Student: The target is the polymerase beta nucleotidyltransferase domain-containing protein from Oceanospirillaceae.
Target sequence: MTNDGASSARELVLRLLSGALGPGIEVYVFGSRARGDACHASDLDVLLRSTTPIGFAELAEASERLSESDLPFSVDLLDDARISDAFRQRIDVDLVSWGRTD
Binder, starting sequence: SDEEEFERELEEILEELREEVREMLRNVRDDDLRRIIRFILREYEKQFRYDPDEDLSVDERIRRIRRQKDEILDQIREEIRRR

This is the structural model for those sequences.
Amino acid sequence: MTNDGASSARELVLRLLSGALGPGIEVYVFGSRARGDACHASDLDVLLRSTTPIGFAELAEASERLSESDLPFSVDLLDDARISDAFRQRIDVDLVSWGRTD
Amino acid sequence: SDEEEFERELEEILEELREEVREMLRNVRDDDLRRIIRFILREYEKQFRYDPDEDLSVDERIRRIRRQKDEILDQIREEIRRR
Repeated sequence: MTNDGASSARELVLRLLSGALGPGIEVYVFGSRARGDACHASDLDVLLRSTTPIGFAELAEASERLSESDLPFSVDLLDDARISDAFRQRIDVDLVSWGRTD
Repeated sequence: SDEEEFERELEEILEELREEVREMLRNVRDDDLRRIIRFILREYEKQFRYDPDEDLSVDERIRRIRRQKDEILDQIREEIRRR
């Protein structure tokens, strides 16, 4: 991922998530792209944090919009309310905030 | 090696999960529900492949993943039941 690609990808991801999920959802990146060891084809791993679980229909819609976009990689969406405590603890050290939906 | 053993067992569990979901989808005609089920499957396969627990023994990691598989299948069944 280039510096230009990362900034553009962040803006597009936030815009698409805002449209599909509405405001107030915190967006974090984890995994290889957050650690800096991703190749350009690596998936983007996103953790969404909201006060209540996000509906599966809304998540599927958001995922579909991202897959239909101009992003050069796939985006995997996880809801913080539905991951195990063990998984959350493991990725917490890698989390990078990309902002919040509006 | 332990890593090779884990990866082999993980692939077996994932194949079992895919087969069960495929059978569930044969009986589901609602396109929105099918899309939701595929999303659930895809995201949980990602969680299994992103294995954060390399500190545990292969047996312990596999037992956790099998428990998670059962929980995911229960979630999918519940989504189907609610329709």

Tutor: Every structure and every effect on binding discussed here is computed, presumably a reasonable guess from a prediction model, and not a measured result.

Student: How does combining glutamate in place of Arg35, leucine in place of Phe39, leucine in place of Ile40 and valine in place of Arg64 alter the way the binder recognises the target?

Tutor: Recognition is predicted to worsen, so the parent sequence stays. On the binder's second helix, Arg35 pairs with target Glu64, Phe39 covers target Phe56, Leu59, Ala60, Ser63 and Leu77, and Ile40 rests on Phe56. The variant gets no reliable pose, so its contacts can't be read. Glutamate facing Glu64 would put like charges together, which may contribute.

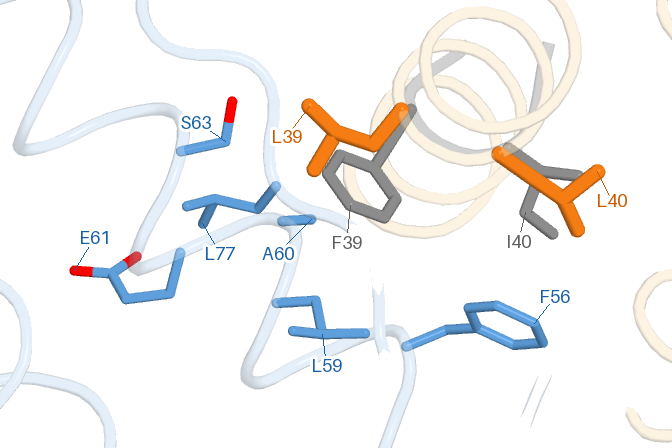
Leucine in place of Phe39 and Ile40, laid onto the earlier pose near target Phe56, Leu59 and Leu77, with old side chains gray, new ones orange and target residues blue. Throughout, dashed lines are the polar contacts of just the one model drawn; a bond that most other predictions lack is treated as absent in the text.

Student: Is methionine in place of Tyr50, with glycine in place of Pro52, likely to make the binder stickier toward the target?

Tutor: No, it is predicted to be less sticky. Tyr50, on helix 2, touches target Phe30, Gly31, Phe87 and Ile91 and hydrogen-bonds to target Arg35 and Asp94. Pro52, in the loop that follows, leans on target Arg90. The model is unsure where the variant sits. Methionine can't replace the tyrosine's side-chain hydrogen bonds, a possible reason, though the two mutations aren't separated.

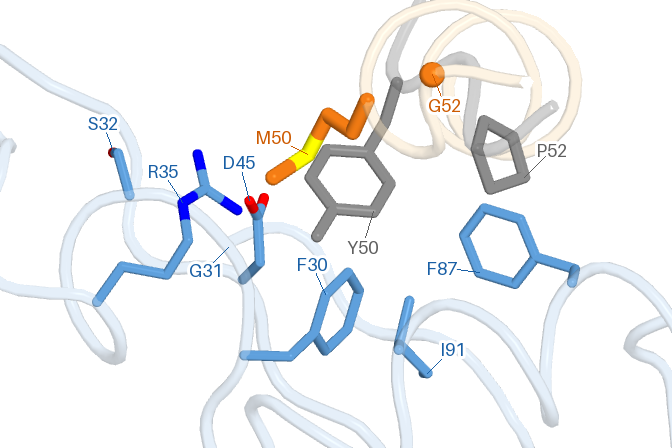
Methionine in place of Tyr50 and glycine in place of Pro52, laid onto the earlier pose near target Phe30, Arg35, Phe87 and Ile91.

Student: Are arginine in place of Glu43 and valine in place of Glu79, made together, neutral as far as binding goes?

Tutor: No, the pair is predicted to be detrimental. Glu43, on helix 2, lies near the like-charged target Asp76 and hydrogen-bonds to the backbone of target Leu77; Glu79, on helix 3, touches target Phe56. Arginine ought to suit Asp76 better by charge, so the old contacts don't explain the result, and the variant's pose is too uncertain to help.

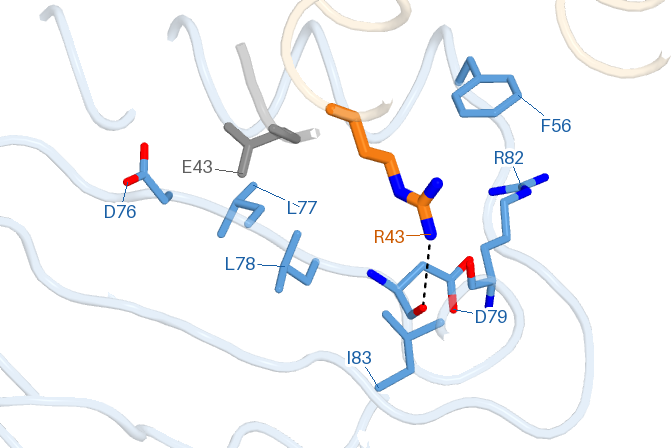
Arginine in place of Glu43, near target Asp76, Leu77 and Leu78.

Student: How do valine in place of Ile40 and aspartate in place of Pro52 alter the way the binder recognises the target?

Tutor: Recognition is expected to worsen. Ile40 sits against target Phe56, and Pro52 against target Arg90. No trustworthy pose comes back for the variant. Valine is smaller than isoleucine and may cover Phe56 less well, but neither mutation is tested alone.

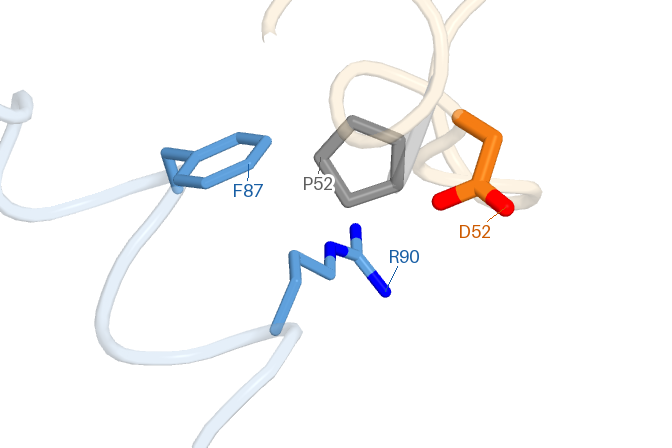
Aspartate in place of Pro52, laid onto the earlier pose near target Phe87 and Arg90.

Student: Is arginine in place of Lys46, together with tyrosine in place of Glu79, likely to make the binder stickier?

Tutor: No, likely less sticky, by the model's reckoning. Lys46, on helix 2, forms salt bridges with target Asp43, Asp45 and Asp76, while Glu79 touches Phe56. Arginine keeps the positive charge, so charge alone doesn't account for the loss. With the new pose unsettled, the cause stays open.

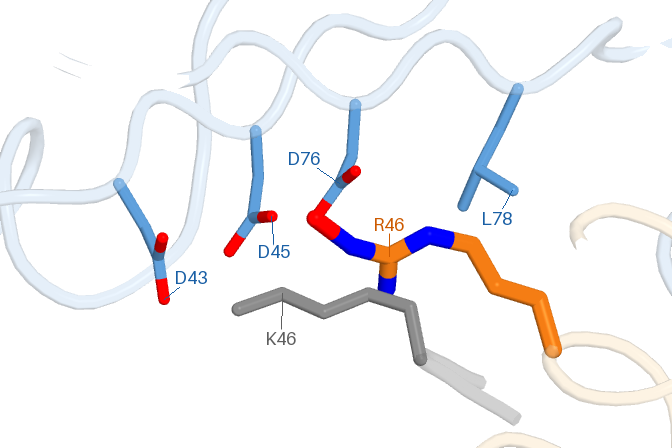
Arginine in place of Lys46, near target Asp43, Asp45 and Asp76.

Student: Are methionine in place of Glu43 and isoleucine in place of Gln47 a neutral change as far as binding goes?

Tutor: No, they are predicted to be beneficial, by a large margin, and this variant becomes the parent sequence. Met43 now packs against target Leu78. Ile47 keeps the old contacts with Leu78 and Phe87 and adds target Ile83. Some contacts go, including Glu43's with Asp76 and Leu77 and Phe39's with Phe56. Nonpolar side chains probably suit this greasy patch better than an acid and an amide, though the two aren't tested separately.

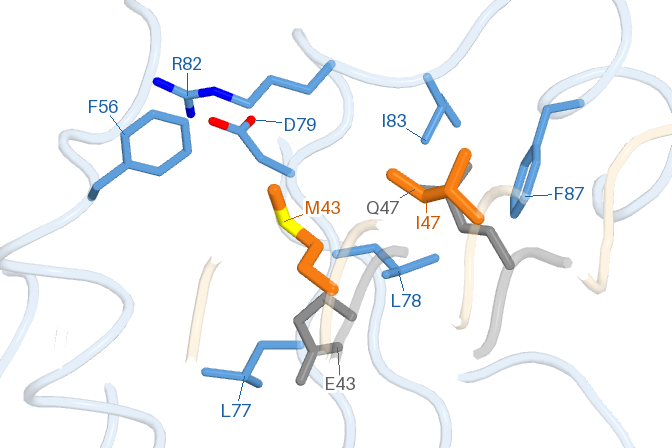
Methionine in place of Glu43 and isoleucine in place of Gln47, near target Leu78, Ile83 and Phe87.

Student: How do leucine in place of Arg42 and valine in place of Ile47 alter the way the binder recognises the target?

Tutor: Recognition worsens in the prediction, and the parent sequence stays. Arg42, on helix 2, has a salt bridge with target Asp76; Leu42 finds no lasting partner. Val47 holds Phe87 but loses Leu78 and Ile83, while Met43 gains target Arg82. An uncharged leucine can't pair with Asp76, a likely part of the cost.

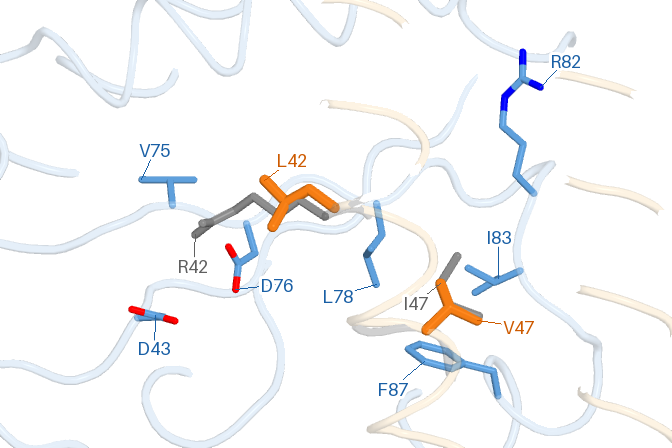
Leucine in place of Arg42 and valine in place of Ile47, near target Asp76, Leu78, Ile83 and Phe87.

Student: Is methionine in place of Arg35, with proline in place of Lys46, likely to make the binder stickier?

Tutor: No, the model expects it to be less sticky. Met35 touches target Ala60 and Glu64 but gives up the salt bridge with Glu64. Pro46 only grazes Leu78 and Phe87, where Lys46 paired with Asp45 and Asp76. Losing that positive charge beside two acids is a plausible cause, though both positions changed.

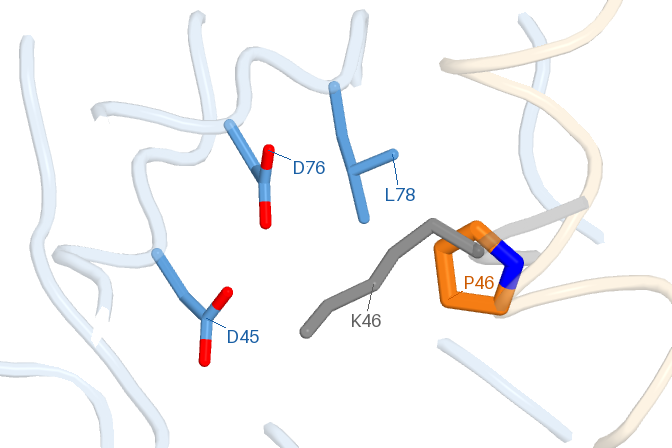
Proline in place of Lys46, near target Asp45, Asp76 and Leu78.

Student: What about tryptophan in place of Met43, asparagine in place of Lys46, aspartate in place of Pro52 and leucine in place of Asp53: is that neutral for binding?

Tutor: No, it's predicted to be strongly detrimental. The parent sequence has Met43 on Leu78, Lys46 paired with Asp45 and Asp76, Pro52 on target Ala86 and Phe87, and Asp53 just brushing Arg90. None of the replacements can be placed with confidence. Asparagine has no charge to offer the two aspartates, which may be part of it; four mutations together allow no finer verdict.

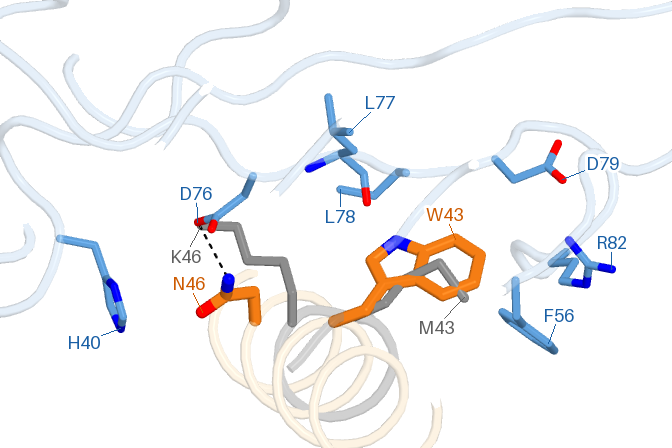
Tryptophan in place of Met43 and asparagine in place of Lys46, near target Asp76, Leu78 and Arg82.

Student: How do arginine in place of Lys46 and glutamine in place of Ile47 alter the way the binder recognises the target?

Tutor: Recognition is predicted to worsen greatly. Arg46 keeps both salt bridges, with Asp45 and Asp76, but loses Leu78. Gln47 also loses Leu78; it stays on Ile83 and Phe87 and gains hydrogen bonds to target Ser84. A polar side chain probably suits this greasy patch poorly, and the new hydrogen bonds don't appear to compensate.

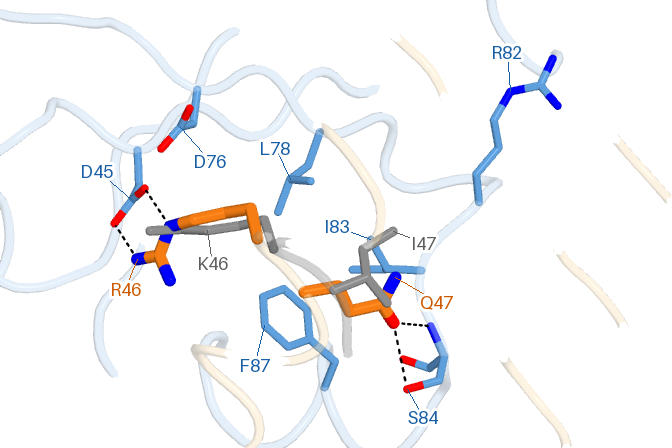
Arginine in place of Lys46 and glutamine in place of Ile47, near target Asp45, Asp76, Leu78 and Ser84.

Student: Is histidine in place of Arg42, alongside valine in place of Ile47, likely to make the binder stickier?

Tutor: No, likely less sticky, according to the prediction. His42 has a hydrogen bond to Asp76 in place of arginine's salt bridge. Val47 again keeps only Phe87, and Met43 picks up Phe56. The smaller valine covering less of the patch is a fair inference, but position 42 changed too.

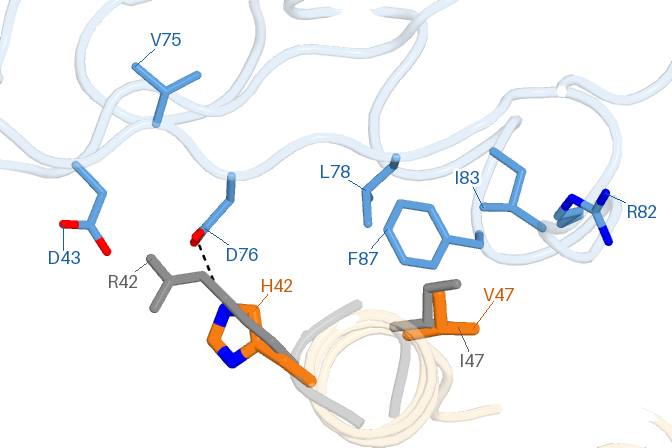
Histidine in place of Arg42 and valine in place of Ile47, near target Asp76, Leu78, Ile83 and Phe87.

Student: Are phenylalanine in place of Tyr44, asparagine in place of Lys46, phenylalanine in place of Tyr50 and glycine in place of Gln75 together a neutral change?

Tutor: No, they are predicted to be detrimental, and badly so. Phe44 actually sits more firmly on Phe56 and Arg82. But Asn46 has just a hydrogen bond to Asp76, Phe50 keeps Phe87 while losing Phe30 and Ile91, and Gly75, on helix 3, touches nothing steadily. The lost charge at position 46 may weigh most, but the trial can't prove it.

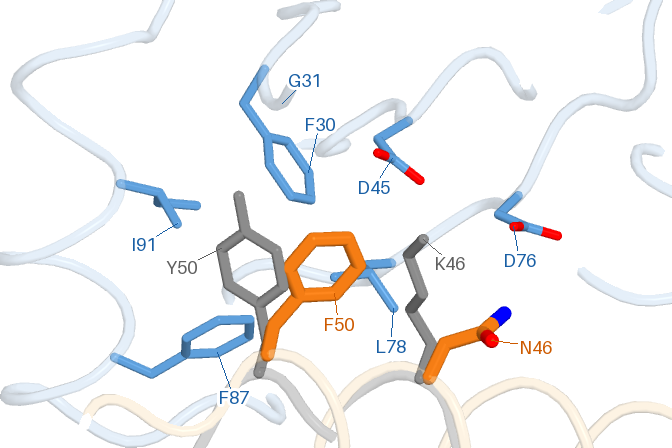
Phenylalanine in place of Tyr50 and asparagine in place of Lys46, near target Phe30, Asp45, Asp76 and Phe87.

Student: How do valine in place of Ile36 and phenylalanine in place of Met43 alter the way the binder recognises the target?

Tutor: Recognition is modelled as worse. Yet Val36, on helix 2, keeps target Phe56 and Ala57, and Phe43 reaches Phe56, Leu78, Asp79 and Arg82, where Met43 had only Leu78. Phe39 and Tyr44 gain Phe56 as well. The contacts don't explain this result; more of them doesn't guarantee a better prediction.

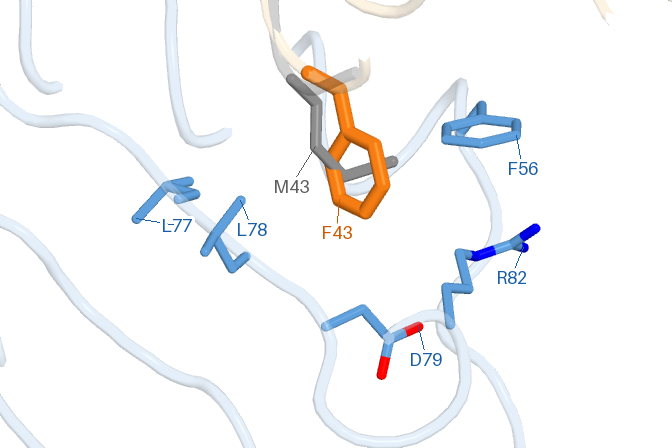
Phenylalanine in place of Met43, near target Phe56, Leu78, Asp79 and Arg82.

Student: Is the set of glutamate in place of Phe39, lysine in place of Arg42, methionine in place of Gln75 and aspartate in place of Glu79 likely to make the binder stickier?

Tutor: No, it's predicted to be less sticky. Glu39 keeps Leu59 and Ala60 and hydrogen-bonds to Ser63, but loses Leu77. Lys42 merely skims Ser63, Val75 and Asp76, without the salt bridge. Met75 brushes Phe56 as glutamine did, and Asp79 has no steady contact. A charged side chain in Phe39's largely nonpolar site is a likely problem, among four mutations.

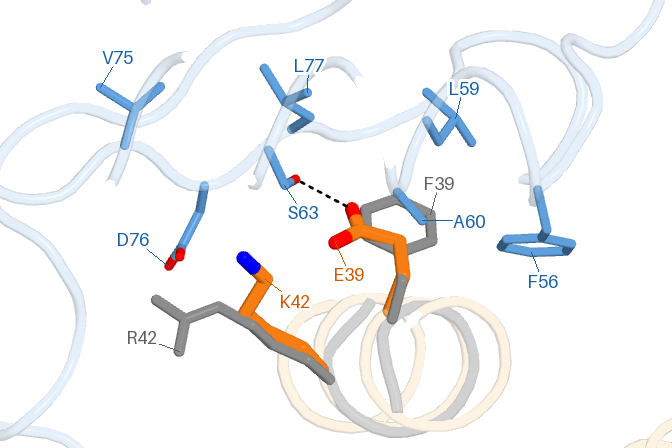
Glutamate in place of Phe39 and lysine in place of Arg42, near target Leu59, Ser63, Asp76 and Leu77.

Student: Are isoleucine in place of Met24, leucine in place of Arg35, methionine in place of Phe48 and methionine in place of Tyr50 neutral as far as binding goes?

Tutor: No, together they are predicted to be beneficial, and the variant becomes the parent sequence. Positions 24, on helix 1, and 48, on helix 2, have no steady target contact before or after. Leu35 only skims Ala60 and Glu64, without the salt bridge. Met50 keeps Phe30 and Phe87, loses Ile91, and its backbone hydrogen-bonds to Arg90. Phe39 and Glu79 regain Phe56. Flexible, nonpolar methionine may suit the two phenylalanines, but the gain can't be assigned to one mutation.

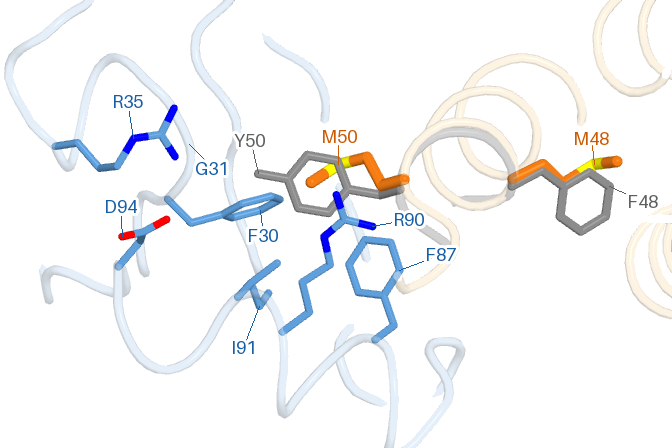
Methionine in place of Tyr50 and Phe48, near target Phe30, Phe87 and Arg90.

Student: How do glutamine in place of Phe39 and leucine in place of Tyr44 alter the way the binder recognises the target?

Tutor: Recognition worsens sharply in the prediction. Gln39 holds Leu59 and Ala60 and hydrogen-bonds to Ser63, but gives up Phe56 and Leu77. Leu44 loses tyrosine's light touch on Phe56 and Arg82. Asp51 gains contacts with Ser84 and Phe87, evidently too little to make up for it. Polar glutamine probably fills the greasy site at 39 poorly.

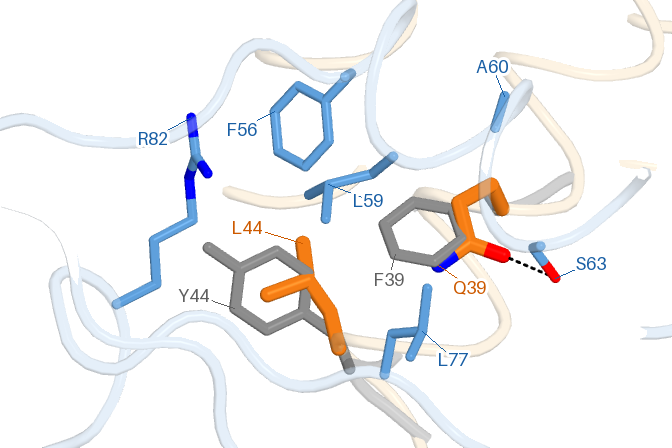
Glutamine in place of Phe39 and leucine in place of Tyr44, near target Phe56, Leu59, Ser63 and Leu77.

Student: Is isoleucine in place of Gln75, with tyrosine in place of Glu79, likely to make the binder stickier?

Tutor: Yes, likely stickier, the model suggests, and this becomes the parent sequence. Both positions lie on helix 3 and touch Phe56 before and after. Ile36 gains Ala60, while Phe39 loses Phe56 and Met43 loses Arg82. A nonpolar and an aromatic side chain probably suit Phe56 better than an amide and an acid, though their shares are unknown.

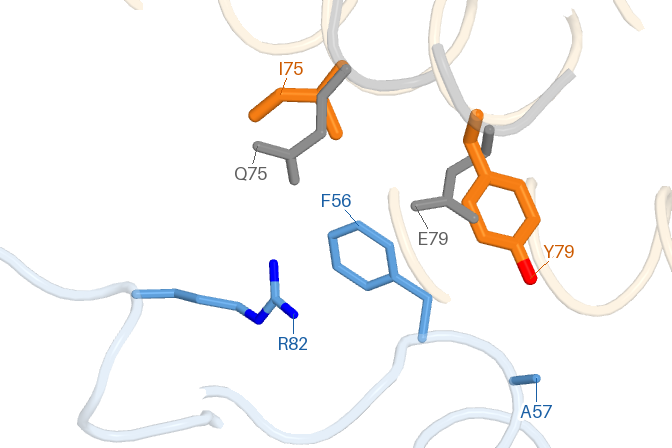
Tyrosine in place of Glu79 and isoleucine in place of Gln75, near target Phe56.

Student: Are leucine in place of Ile36, histidine in place of Tyr44, phenylalanine in place of Met50 and methionine in place of Glu54 a neutral change together?

Tutor: No, they're predicted to be highly detrimental. Leu36 keeps Phe56 but loses Ala57 and Ala60. His44 stays on Phe56, Phe50 stays on Phe30 and Phe87, and Met54, in the loop, grazes Arg90 instead of Ala86. Phe39 and Met43 even gain Phe56. The lost contacts at 36 are the only clear deficit, and they hardly explain so large a drop.

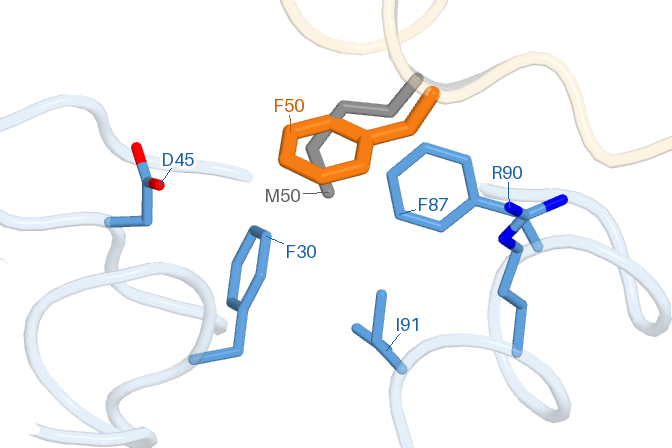
Phenylalanine in place of Met50, near target Phe30, Phe87 and Arg90.

Student: How do glycine in place of Pro52 and leucine in place of Ile65 alter the way the binder recognises the target?

Tutor: Recognition is predicted to be about unchanged, so the parent sequence stays. Gly52 only brushes Ala86 and Arg90, where Pro52 packed on Ala86 and Phe87. Position 65, on helix 3, has no steady target contact either way. Asp51 gains a hydrogen bond to Ser84, which may offset the thinner contact at 52.

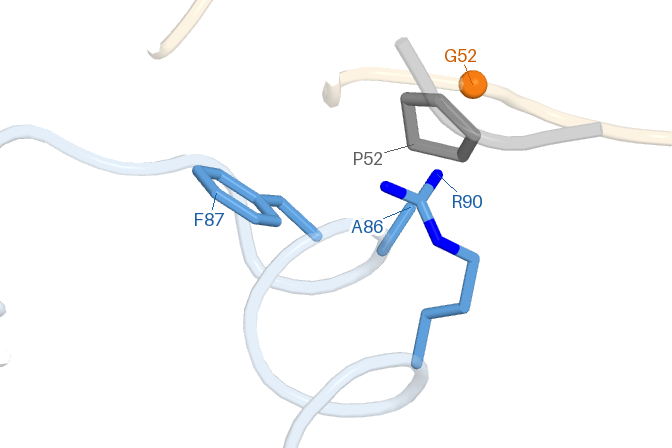
Glycine in place of Pro52, near target Ala86, Phe87 and Arg90.

Student: Which sequence is the overall best?

Tutor: The one with isoleucine at 75 and tyrosine at 79, predicted to be far better than the start.
Best binder sequence: SDEEEFERELEEILEELREEVREILRNVRDDDLRLIIRFILRMYEKIMRMDPDEDLSVDERIRRIRRQKDEILDIIREYIRRR

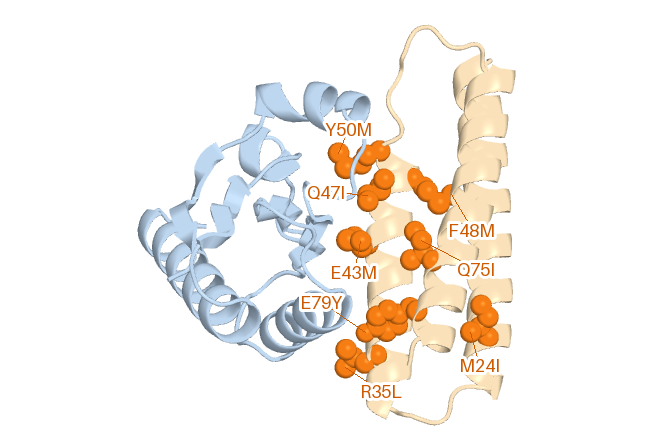
The whole final complex, with the target pale blue, the binder pale orange and the side chains that differ from the start as orange spheres.

Student: So what does this target want from a binder?

Tutor: The predictions favor a second helix that is greasy where it meets the target's nonpolar patches and positive where it meets its acids. Phe39 belongs over Leu59, Ala60 and Leu77; leucine, glutamate and glutamine there all appear in losing sets. Ile36 and Ile40 serve Phe56, and no substitute tried at either helps. Met43 and Ile47 suit Leu78, with Ile47 also reaching Ile83 and Phe87; avoid returning 47 to glutamine or trimming it to valine.

For charge, keep Lys46 near Asp45 and Asp76, and Arg42 near Asp76. Every replacement tried at either position does worse, though always alongside another mutation. The salt bridge from Arg35 to Glu64 seems dispensable, since leucine at 35 is part of a winning set.

At the edges, Met50 suits Phe30 and Phe87 in the later parent sequence, and Ile75 with Tyr79 suits Phe56. Both depend on context: methionine at 50 and tyrosine at 79 each sit in a losing pair earlier. Position 52 appears tolerant of glycine, while aspartate there occurs only in losing sets. Finally, don't just count contacts: phenylalanine at 43 touches more of the target, yet its set is predicted to bind worse.